The target was DNA topoisomerase IV from Flavobacteriia.

Target sequence: MKNIILLSLLLLALFSCKNNEPDPDRFKSGTFEIPAGKGYEKTIIIRKDSLQIEKYEDRIDTLSISWKNNFNYTLKMLHPKTAIDEDPIHIKITSIKDNSYEFEAVIGNSNYVQKGEITKKSN

Starting minibinder sequence: NNPDITPFDLNYFGEILLESIKNGLESGEPTEKQVEYLEKKLKQFEKDIKELGADPEMYEAAIELRELLAELKAMFEEMKKQ

A model of the two together, with the target as the first chain:
């Protein structure tokens, strides 16, 4: 009698694990922001298909975005103006929340590592 | 095509280089690949200064970048003696 009840409770535990996972693709499209901080303004980001549009103050840039996996992607400017714009930007996602993530950005082979947080604002 | 380069674009380039060299100095462990990358980028930065009509030898940001890169190279050469 007790063994049958224990087996039923075990089967229920197996069914309870499947329905609360956030969509792993939720950061691959939509509208995002990097908040303003000390010495810099807000960045507005729009992702659609394989493109990312960034607005920072008066500068608007269109980049390609290529996801290596759910935690690593590369940005490339489509219309570079200077030699630093020609380098890819490698993003590693380091922490994930429901509607935001923290990241490290590396430009080319430089020692430039920018850390930040991006928040999704809409789909 | 560089006729569209603005002073803002040049300043952005210089700021990235400055932060990269400073990070290398703070790490105490610059690699040969990083030094070579930064040397190439500084030459490209100086070319952009010239294209905007300024003298790279007199340009304040380029003067600073050349000095800091020389420090980074000296640090790398010291490490190679180990």
């Amino acid at each position: 009698m007790k063994n049958i009840i224990l087996l039923s409770l075990l089967l229920l535990a197996l069914f309870s694990c499947k329905n609360n996972e956030p969509d792993p693709d939720r950061f691959k499209s939509g509208t995002f922001e990097i908040p303003a901080g000390k010495g810099y303004e807000k960045t507005i980001i729009i992702r659609k298909d394989s493109l990312q549009i960034e607005k920072y103050e008066d500068r608007i840039d269109t980049l390609s975005i290529s996801w290596k996996n759910n935690f690593n992607y590369t940005l490339k400017m489509l219309h570079p103006k200077t030699a630093i714009d020609e380098d890819p930007i490698h993003i590693k996602i380091t922490s994930i929340k429901d509607n935001s993530y923290e990241f490290e950005a590396v430009i080319g082979n430089s020692n430039y590592v920018q850390k930040g947080e991006i928040t999704k604002k809409s789909n | 095509n560089n006729p569209d380069i603005t002073p803002f674009d040049l300043n952005y380039f210089g700021e990235i280089l400055l932060e990269s060299i400073k990070n290398g100095l703070e790490s105490g462990e610059p690699t040969e690949k990083q030094v070579e990358y930064l040397e190439k980028k500084l030459k490209q930065f100086e070319k952009d200064i010239k294209e905007l009509g300024a003298d790279p030898e007199m340009y304040e940001a380029a003067i600073e970048l050349r000095e800091l890169l020389a420090e980074l190279k000296a640090m790398f050469e010291e490490m190679k003696k180990q």

Every structure and every effect on binding described here came from computation, with nothing measured at the bench.

The binder replacement K41G, in helix 2, was predicted to be very harmful. Lys41 had formed a salt bridge with target Asp87 and a hydrogen bond to the backbone of target Ala83. Glycine can supply neither and also tends to loosen helices, which may explain why this variant could not be placed reliably on the target. The starting design remained the incumbent.

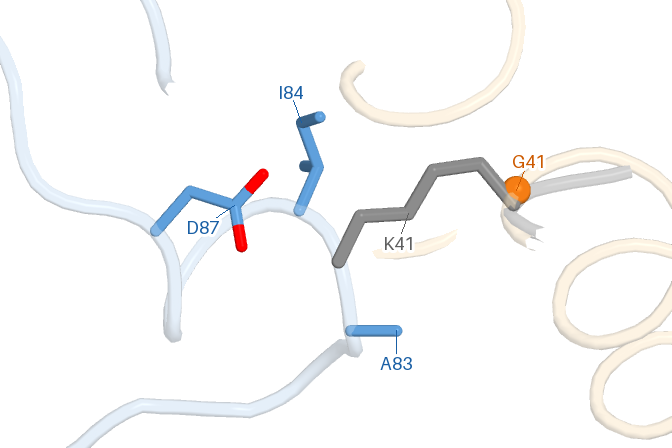
K41G laid onto the earlier pose near target Ala83, Ile84 and Asp87, with the old side chain gray, the new residue orange and target residues blue. Only one of the repeated predictions is pictured each time, with dashes for its possible hydrogen bonds; the description keeps to bonds found in a majority of the models.

N23A, in helix 1, was predicted to be helpful and became the incumbent. Binder Asn23 had hydrogen-bonded to the backbone of target Asn111, whereas alanine only grazed that residue and target Tyr112. Binder Ser20, however, gained a contact with target Ser110. That contact, or alanine's preference for helices, may have outweighed the lost bond.

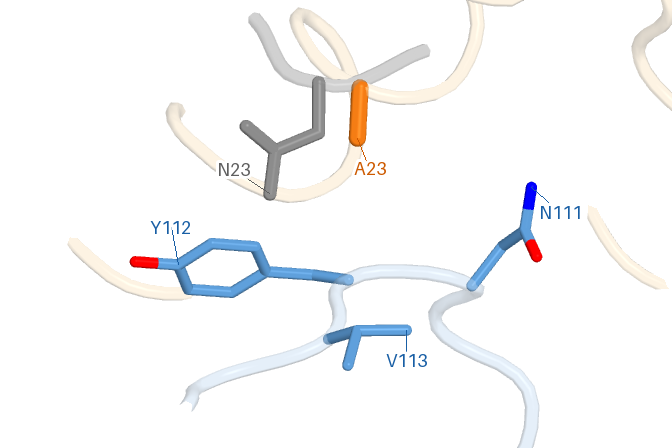
N23A beside target Asn111, Tyr112 and Val113.

Reversing a charge in helix 1 with E19K was predicted to be harmless, and the incumbent stood. Lysine lay against target Tyr112 as glutamate had, suggesting that this contact used the side chain's carbon stem more than its charged tip.

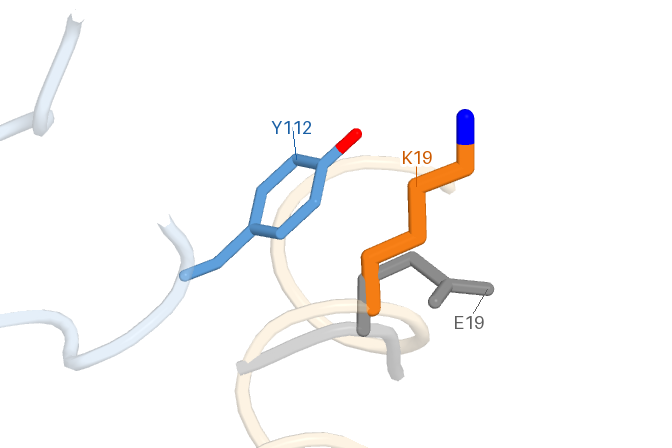
E19K beside target Tyr112.

For F13Y, also in helix 1, the predicted effect was harmful. Both rings rested on target Thr82, Ala83 and Ile84. Elsewhere, binder Gln34 gained a hydrogen bond to target Asn111, while binder Ser20 lost touch with target Ser110. The added hydroxyl may have been a poor match for a largely nonpolar patch.

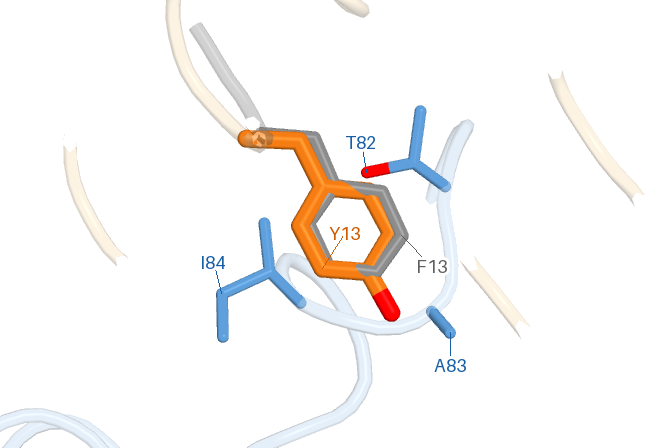
F13Y with target Thr82, Ala83 and Ile84.

A variant combining E19V, A23N and K33H was predicted to be harmful. Valine kept the contact with target Tyr112, asparagine recovered its bond to the backbone of target Asn111, and histidine gave up lysine's faint contact with target Asn109. Binder Asn2 gained a bond to the backbone of target Lys81, but binder Ser20 and Tyr37 parted from target Ser110 and Gly108, respectively. Undoing N23A may have contributed, although the three effects could not be separated.

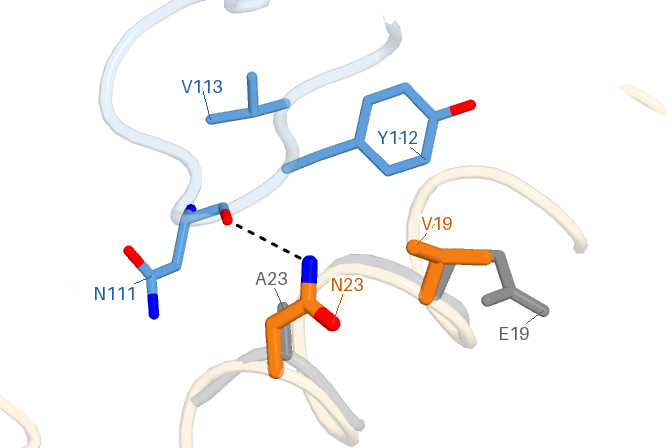
A23N and E19V near target Asn111, Tyr112 and Val113.

Q34I, in helix 2, came out as severely harmful in the prediction. Binder Gln34 had rested against target Asn111, and with isoleucine no dependable bound arrangement emerged. A nonpolar side chain that branches next to the backbone probably suited this polar target loop poorly.

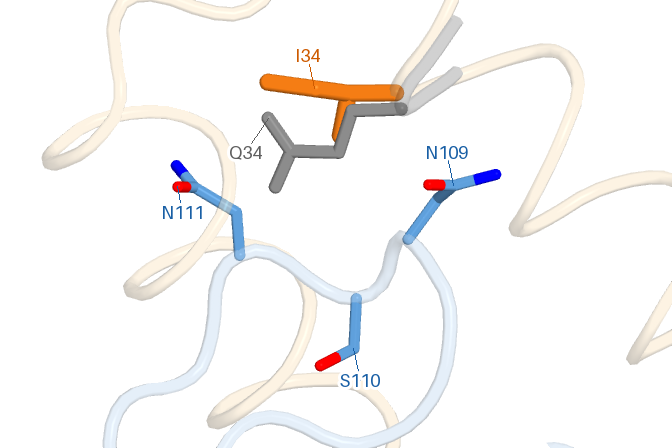
Q34I laid onto the earlier pose, with target Asn109, Ser110 and Asn111.

Together, E19M, A23N and Q44I were predicted to be helpful, and all three passed into the incumbent. Binder Met19 lay against target Tyr112, and binder Ile44 took over glutamine's contact with target Ala83. The restored binder Asn23 bonded to the backbone of target Asn111 and touched Tyr112. Target Lys81 gained a salt bridge with binder Asp9 and a backbone hydrogen bond with binder Asn2, while binder Lys41 lost contact with target Ile84. Nonpolar side chains plausibly made better partners for the tyrosine ring and the alanine methyl group, but no single replacement could be credited.

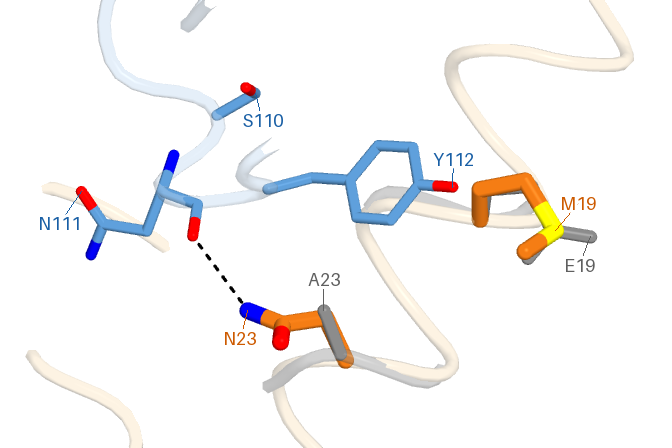
A23N and E19M near target Ser110, Asn111 and Tyr112.

F13M was predicted to be harmful relative to this new incumbent. Methionine still reached target Thr82, Ala83 and Ile84, and binder Gln34 gained a bond to the backbone of target Ser110. Yet binder Ile5, Asp9 and Tyr12 lost their packing against target Thr82, Lys81 and Ile84, respectively. A flexible chain may have supported these neighbors less well than a rigid ring.

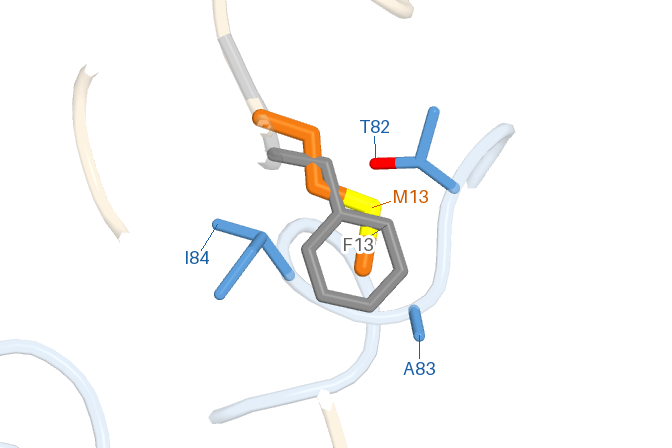
F13M with target Thr82, Ala83 and Ile84.

The prediction for Q34L was strongly harmful. Leucine preserved the contact with target Asn111, binder Ser20 gained a hydrogen bond to that residue, and binder Ile16 reached target Tyr112, so the contacts did not explain the loss. Since isoleucine had also fared badly, the missing glutamine amide seemed a likelier cause than branching alone.

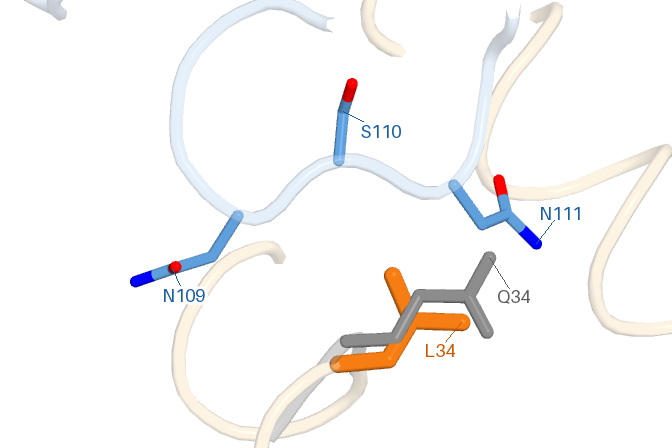
Q34L beside target Asn109, Ser110 and Asn111.

F13V was predicted to be very harmful. Valine touched target Thr82 and Ile84 but no longer reached Ala83. Binder Phe8, Asp9 and Tyr12 also lost packing contacts, and new ones from binder Tyr12 to target Gln114 and binder Ile16 to target Tyr112 apparently did not compensate. Taken with tyrosine and methionine, this suggested that the site preferred a large, flat and wholly nonpolar side chain.

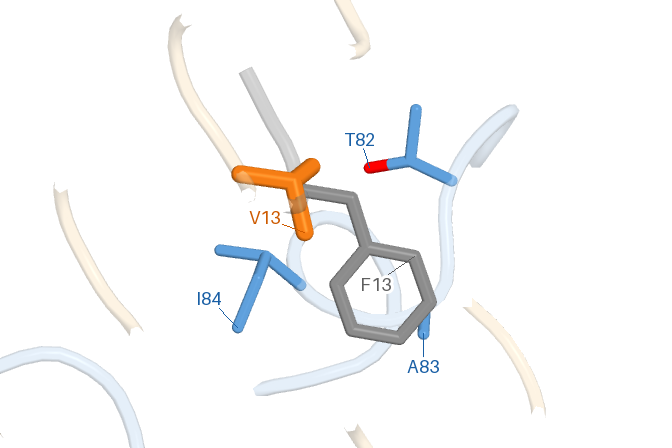
F13V with target Thr82, Ala83 and Ile84.

In helix 2, Y37S was predicted to be highly harmful. Binder Tyr37 had hydrogen-bonded to target Asp87 and spread across target Gly108, Asn109 and Ser110, whereas serine made no lasting contact. Binder Gln34 also came away from target Asn111, and binder Lys41 lost its bond to target Ala83, though it now touched Ile84. The ring appeared to bridge two stretches of the target and help seat its neighbors.

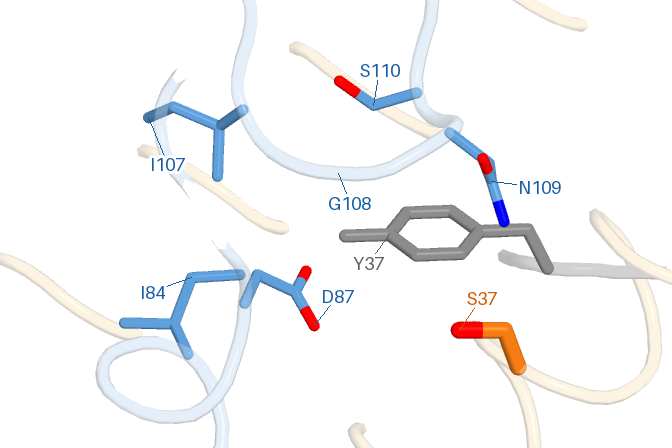
Y37S among target Ile84, Asp87, Ile107, Gly108, Asn109 and Ser110.

At the same position, Y37W was predicted to be helpful and was carried forward. Tryptophan kept the hydrogen bond to target Asp87 and the contacts with Asn109 and Ser110, while exchanging target Gly108 for Ile84. New hydrogen bonds ran from binder Ser20 and Gln34 to the backbone of target Ser110, and from binder Thr31 to target Asn111. The indole probably fitted because it offered a broader nonpolar face while retaining a hydrogen-bond donor.

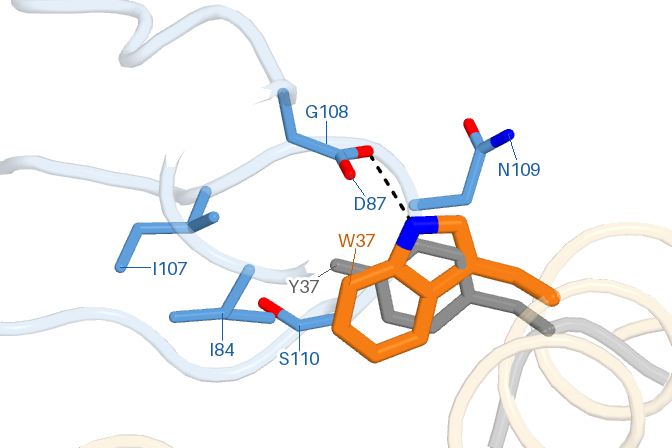
Y37W among target Ile84, Asp87, Ile107, Gly108, Asn109 and Ser110.

T31N, in a binder loop, was predicted to be harmless but no improvement, so threonine stayed. Its hydrogen bond to target Asn111 gave way to a glancing contact. That bond seemed to be worth little, as often happens when water can serve as an alternative partner.

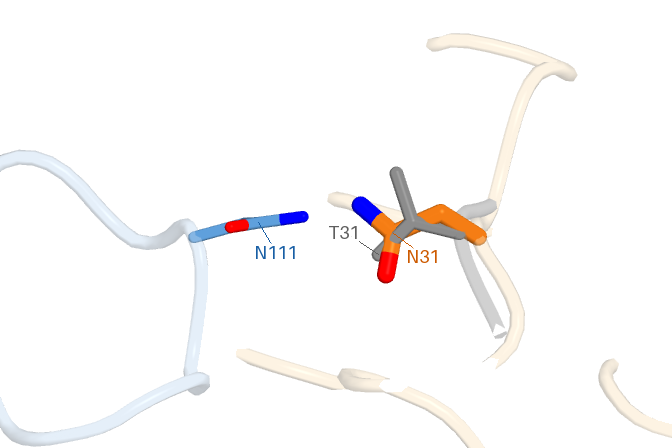
T31N beside target Asn111.

The helix 1 combination of Y12L, E15L and M19E was predicted to be very harmful. Binder Tyr12 had leaned on target Ile84, while leucine merely brushed target Arg59. Binder position 15 had no stable contact before or after, and glutamate at 19 still met target Tyr112. Losing the contact with Ile84 was a plausible cause, but removing methionine could also have mattered.

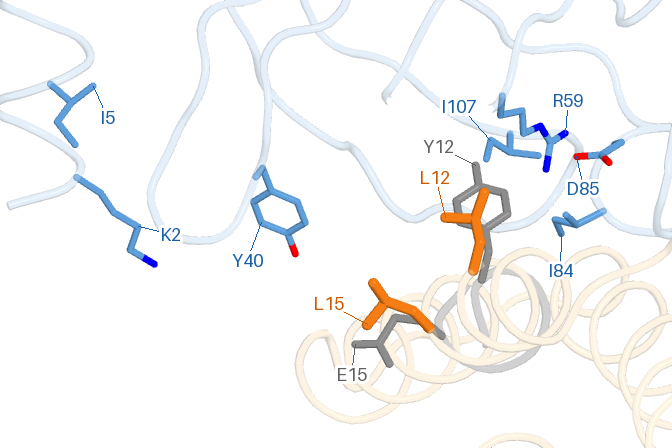
Y12L and E15L, with target residues including Arg59, Ile84, Asp85 and Ile107.

With N11L, in helix 1, the predicted effect was neutral, and the incumbent was retained. Neither side chain engaged the target consistently, so the added nonpolar surface presumably had little to bury itself against.

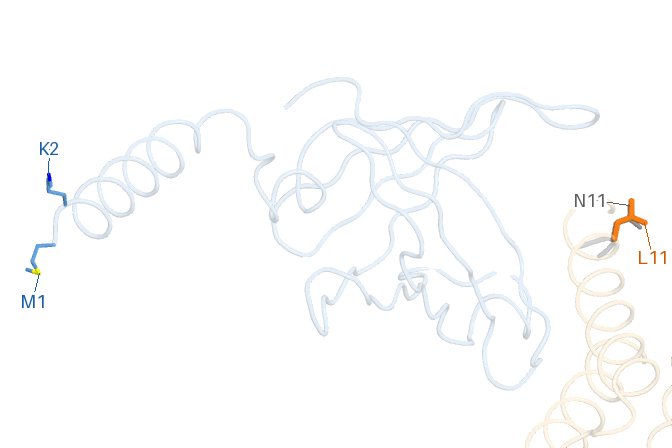
N11L with target Met1 and Lys2.

F8E, E15A and S20E, made together in helix 1, were predicted to be strongly harmful. Binder position 8 lost a faint contact with target Arg59, and position 15 remained unengaged. Binder Glu20 hydrogen-bonded to target Ser110 and touched Tyr112, but lacked serine's bond to the Ser110 backbone. The binder shifted, bringing its Trp37 against target Ile107 while losing its Ile5 contact and Asp9 salt bridge with target Lys81, along with its Asn23 bond to target Asn111. Crowding by the longer side chain at 20 may have driven the shift, though that replacement was not tested alone.

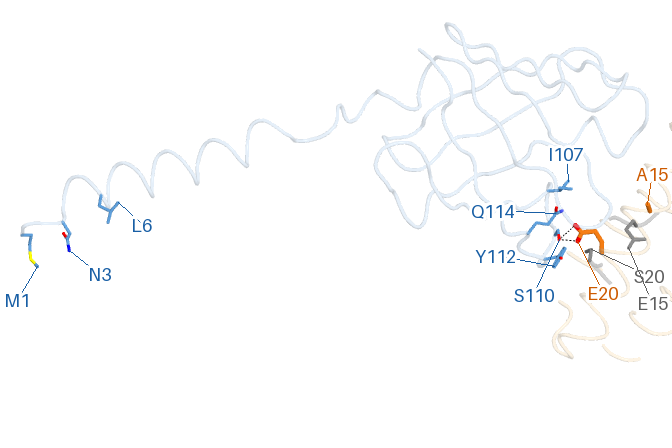
S20E and E15A, with target residues including Ile107, Ser110, Tyr112 and Gln114.

A variant carrying Y12R, E15D and W37S was predicted to be severely harmful. Binder Arg12 formed a salt bridge with target Asp85 but sat close to the like charge of target Arg59. Neither Asp15 nor Ser37 of the binder held a contact. The binder moved, and although its Lys41 reached target Ile84, its Ser20 and Thr31 lost their bonds to target Ser110 and Asn111. Serine at 37 had already been damaging alone, so this result said little about the other two replacements.

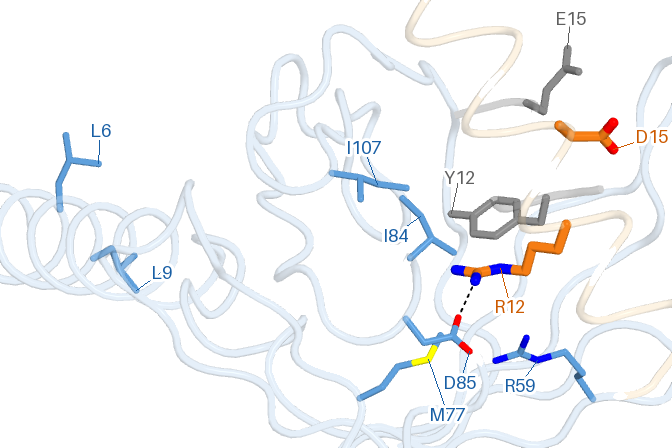
Y12R and E15D, with target residues including Arg59, Ile84, Asp85 and Ile107.

F8S was predicted to be harmless and left the incumbent in place. Binder Phe8 had only skimmed target Arg59, and serine made no persistent contact. The ring therefore looked dispensable, and its removal was unlikely by itself to explain the earlier variant containing F8E.

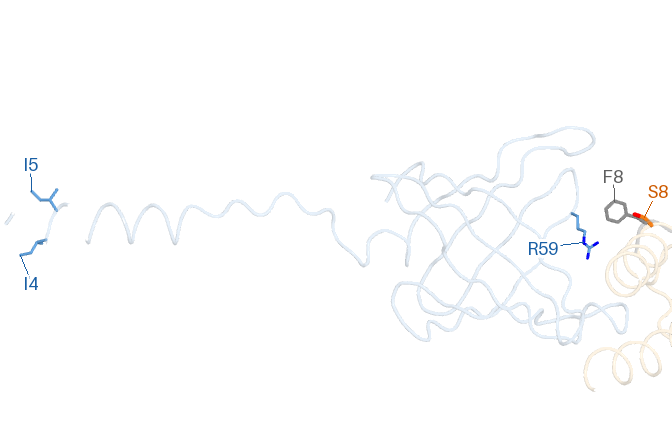
F8S near target Ile4, Ile5 and Arg59.

The best design overall was the incumbent established by Y37W. It differed from the start by E19M, Y37W and Q44I, with position 23 back at asparagine. It was predicted to bind far better than the starting design, and its interface was modelled with confidence.

Final minibinder sequence: NNPDITPFDLNYFGEILLMSIKNGLESGEPTEKQVEWLEKKLKIFEKDIKELGADPEMYEAAIELRELLAELKAMFEEMKKQ

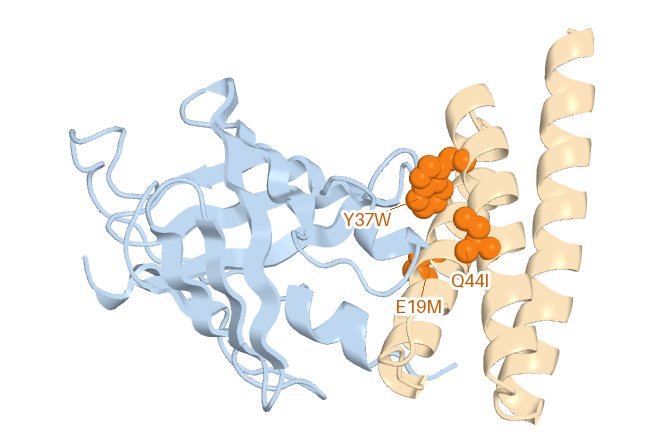
The whole final complex, with the target pale blue, the binder pale orange and the side chains changed by E19M, Y37W and Q44I as orange spheres.

The predictions favored a binder that covered the target's Thr82 to Ile84 patch with nonpolar side chains and met Asp87 and the Asn109 to Asn111 loop with polar groups. The clearest preferences lay at four binder positions: phenylalanine at 13 on the patch, glutamine at 34 against the loop, a large aromatic donor at 37 spanning both, with tryptophan ahead of tyrosine, and lysine at 41 reaching target Asp87 and Ala83. Methionine at 19 and isoleucine at 44 were favored as part of a combination, and support for keeping binder Tyr12 and the small Ser20 likewise came only from combined replacements.

The predictions argued against shrinking the side chain or adding a hydroxyl at binder position 13, placing branched nonpolar residues at 34, and stripping the side chain at 37 or 41. Glutamate at 20 and arginine at 12 were suspect, with less certainty. Binder positions 8, 11 and 31 each tolerated the single replacement tried there, but gained nothing from it.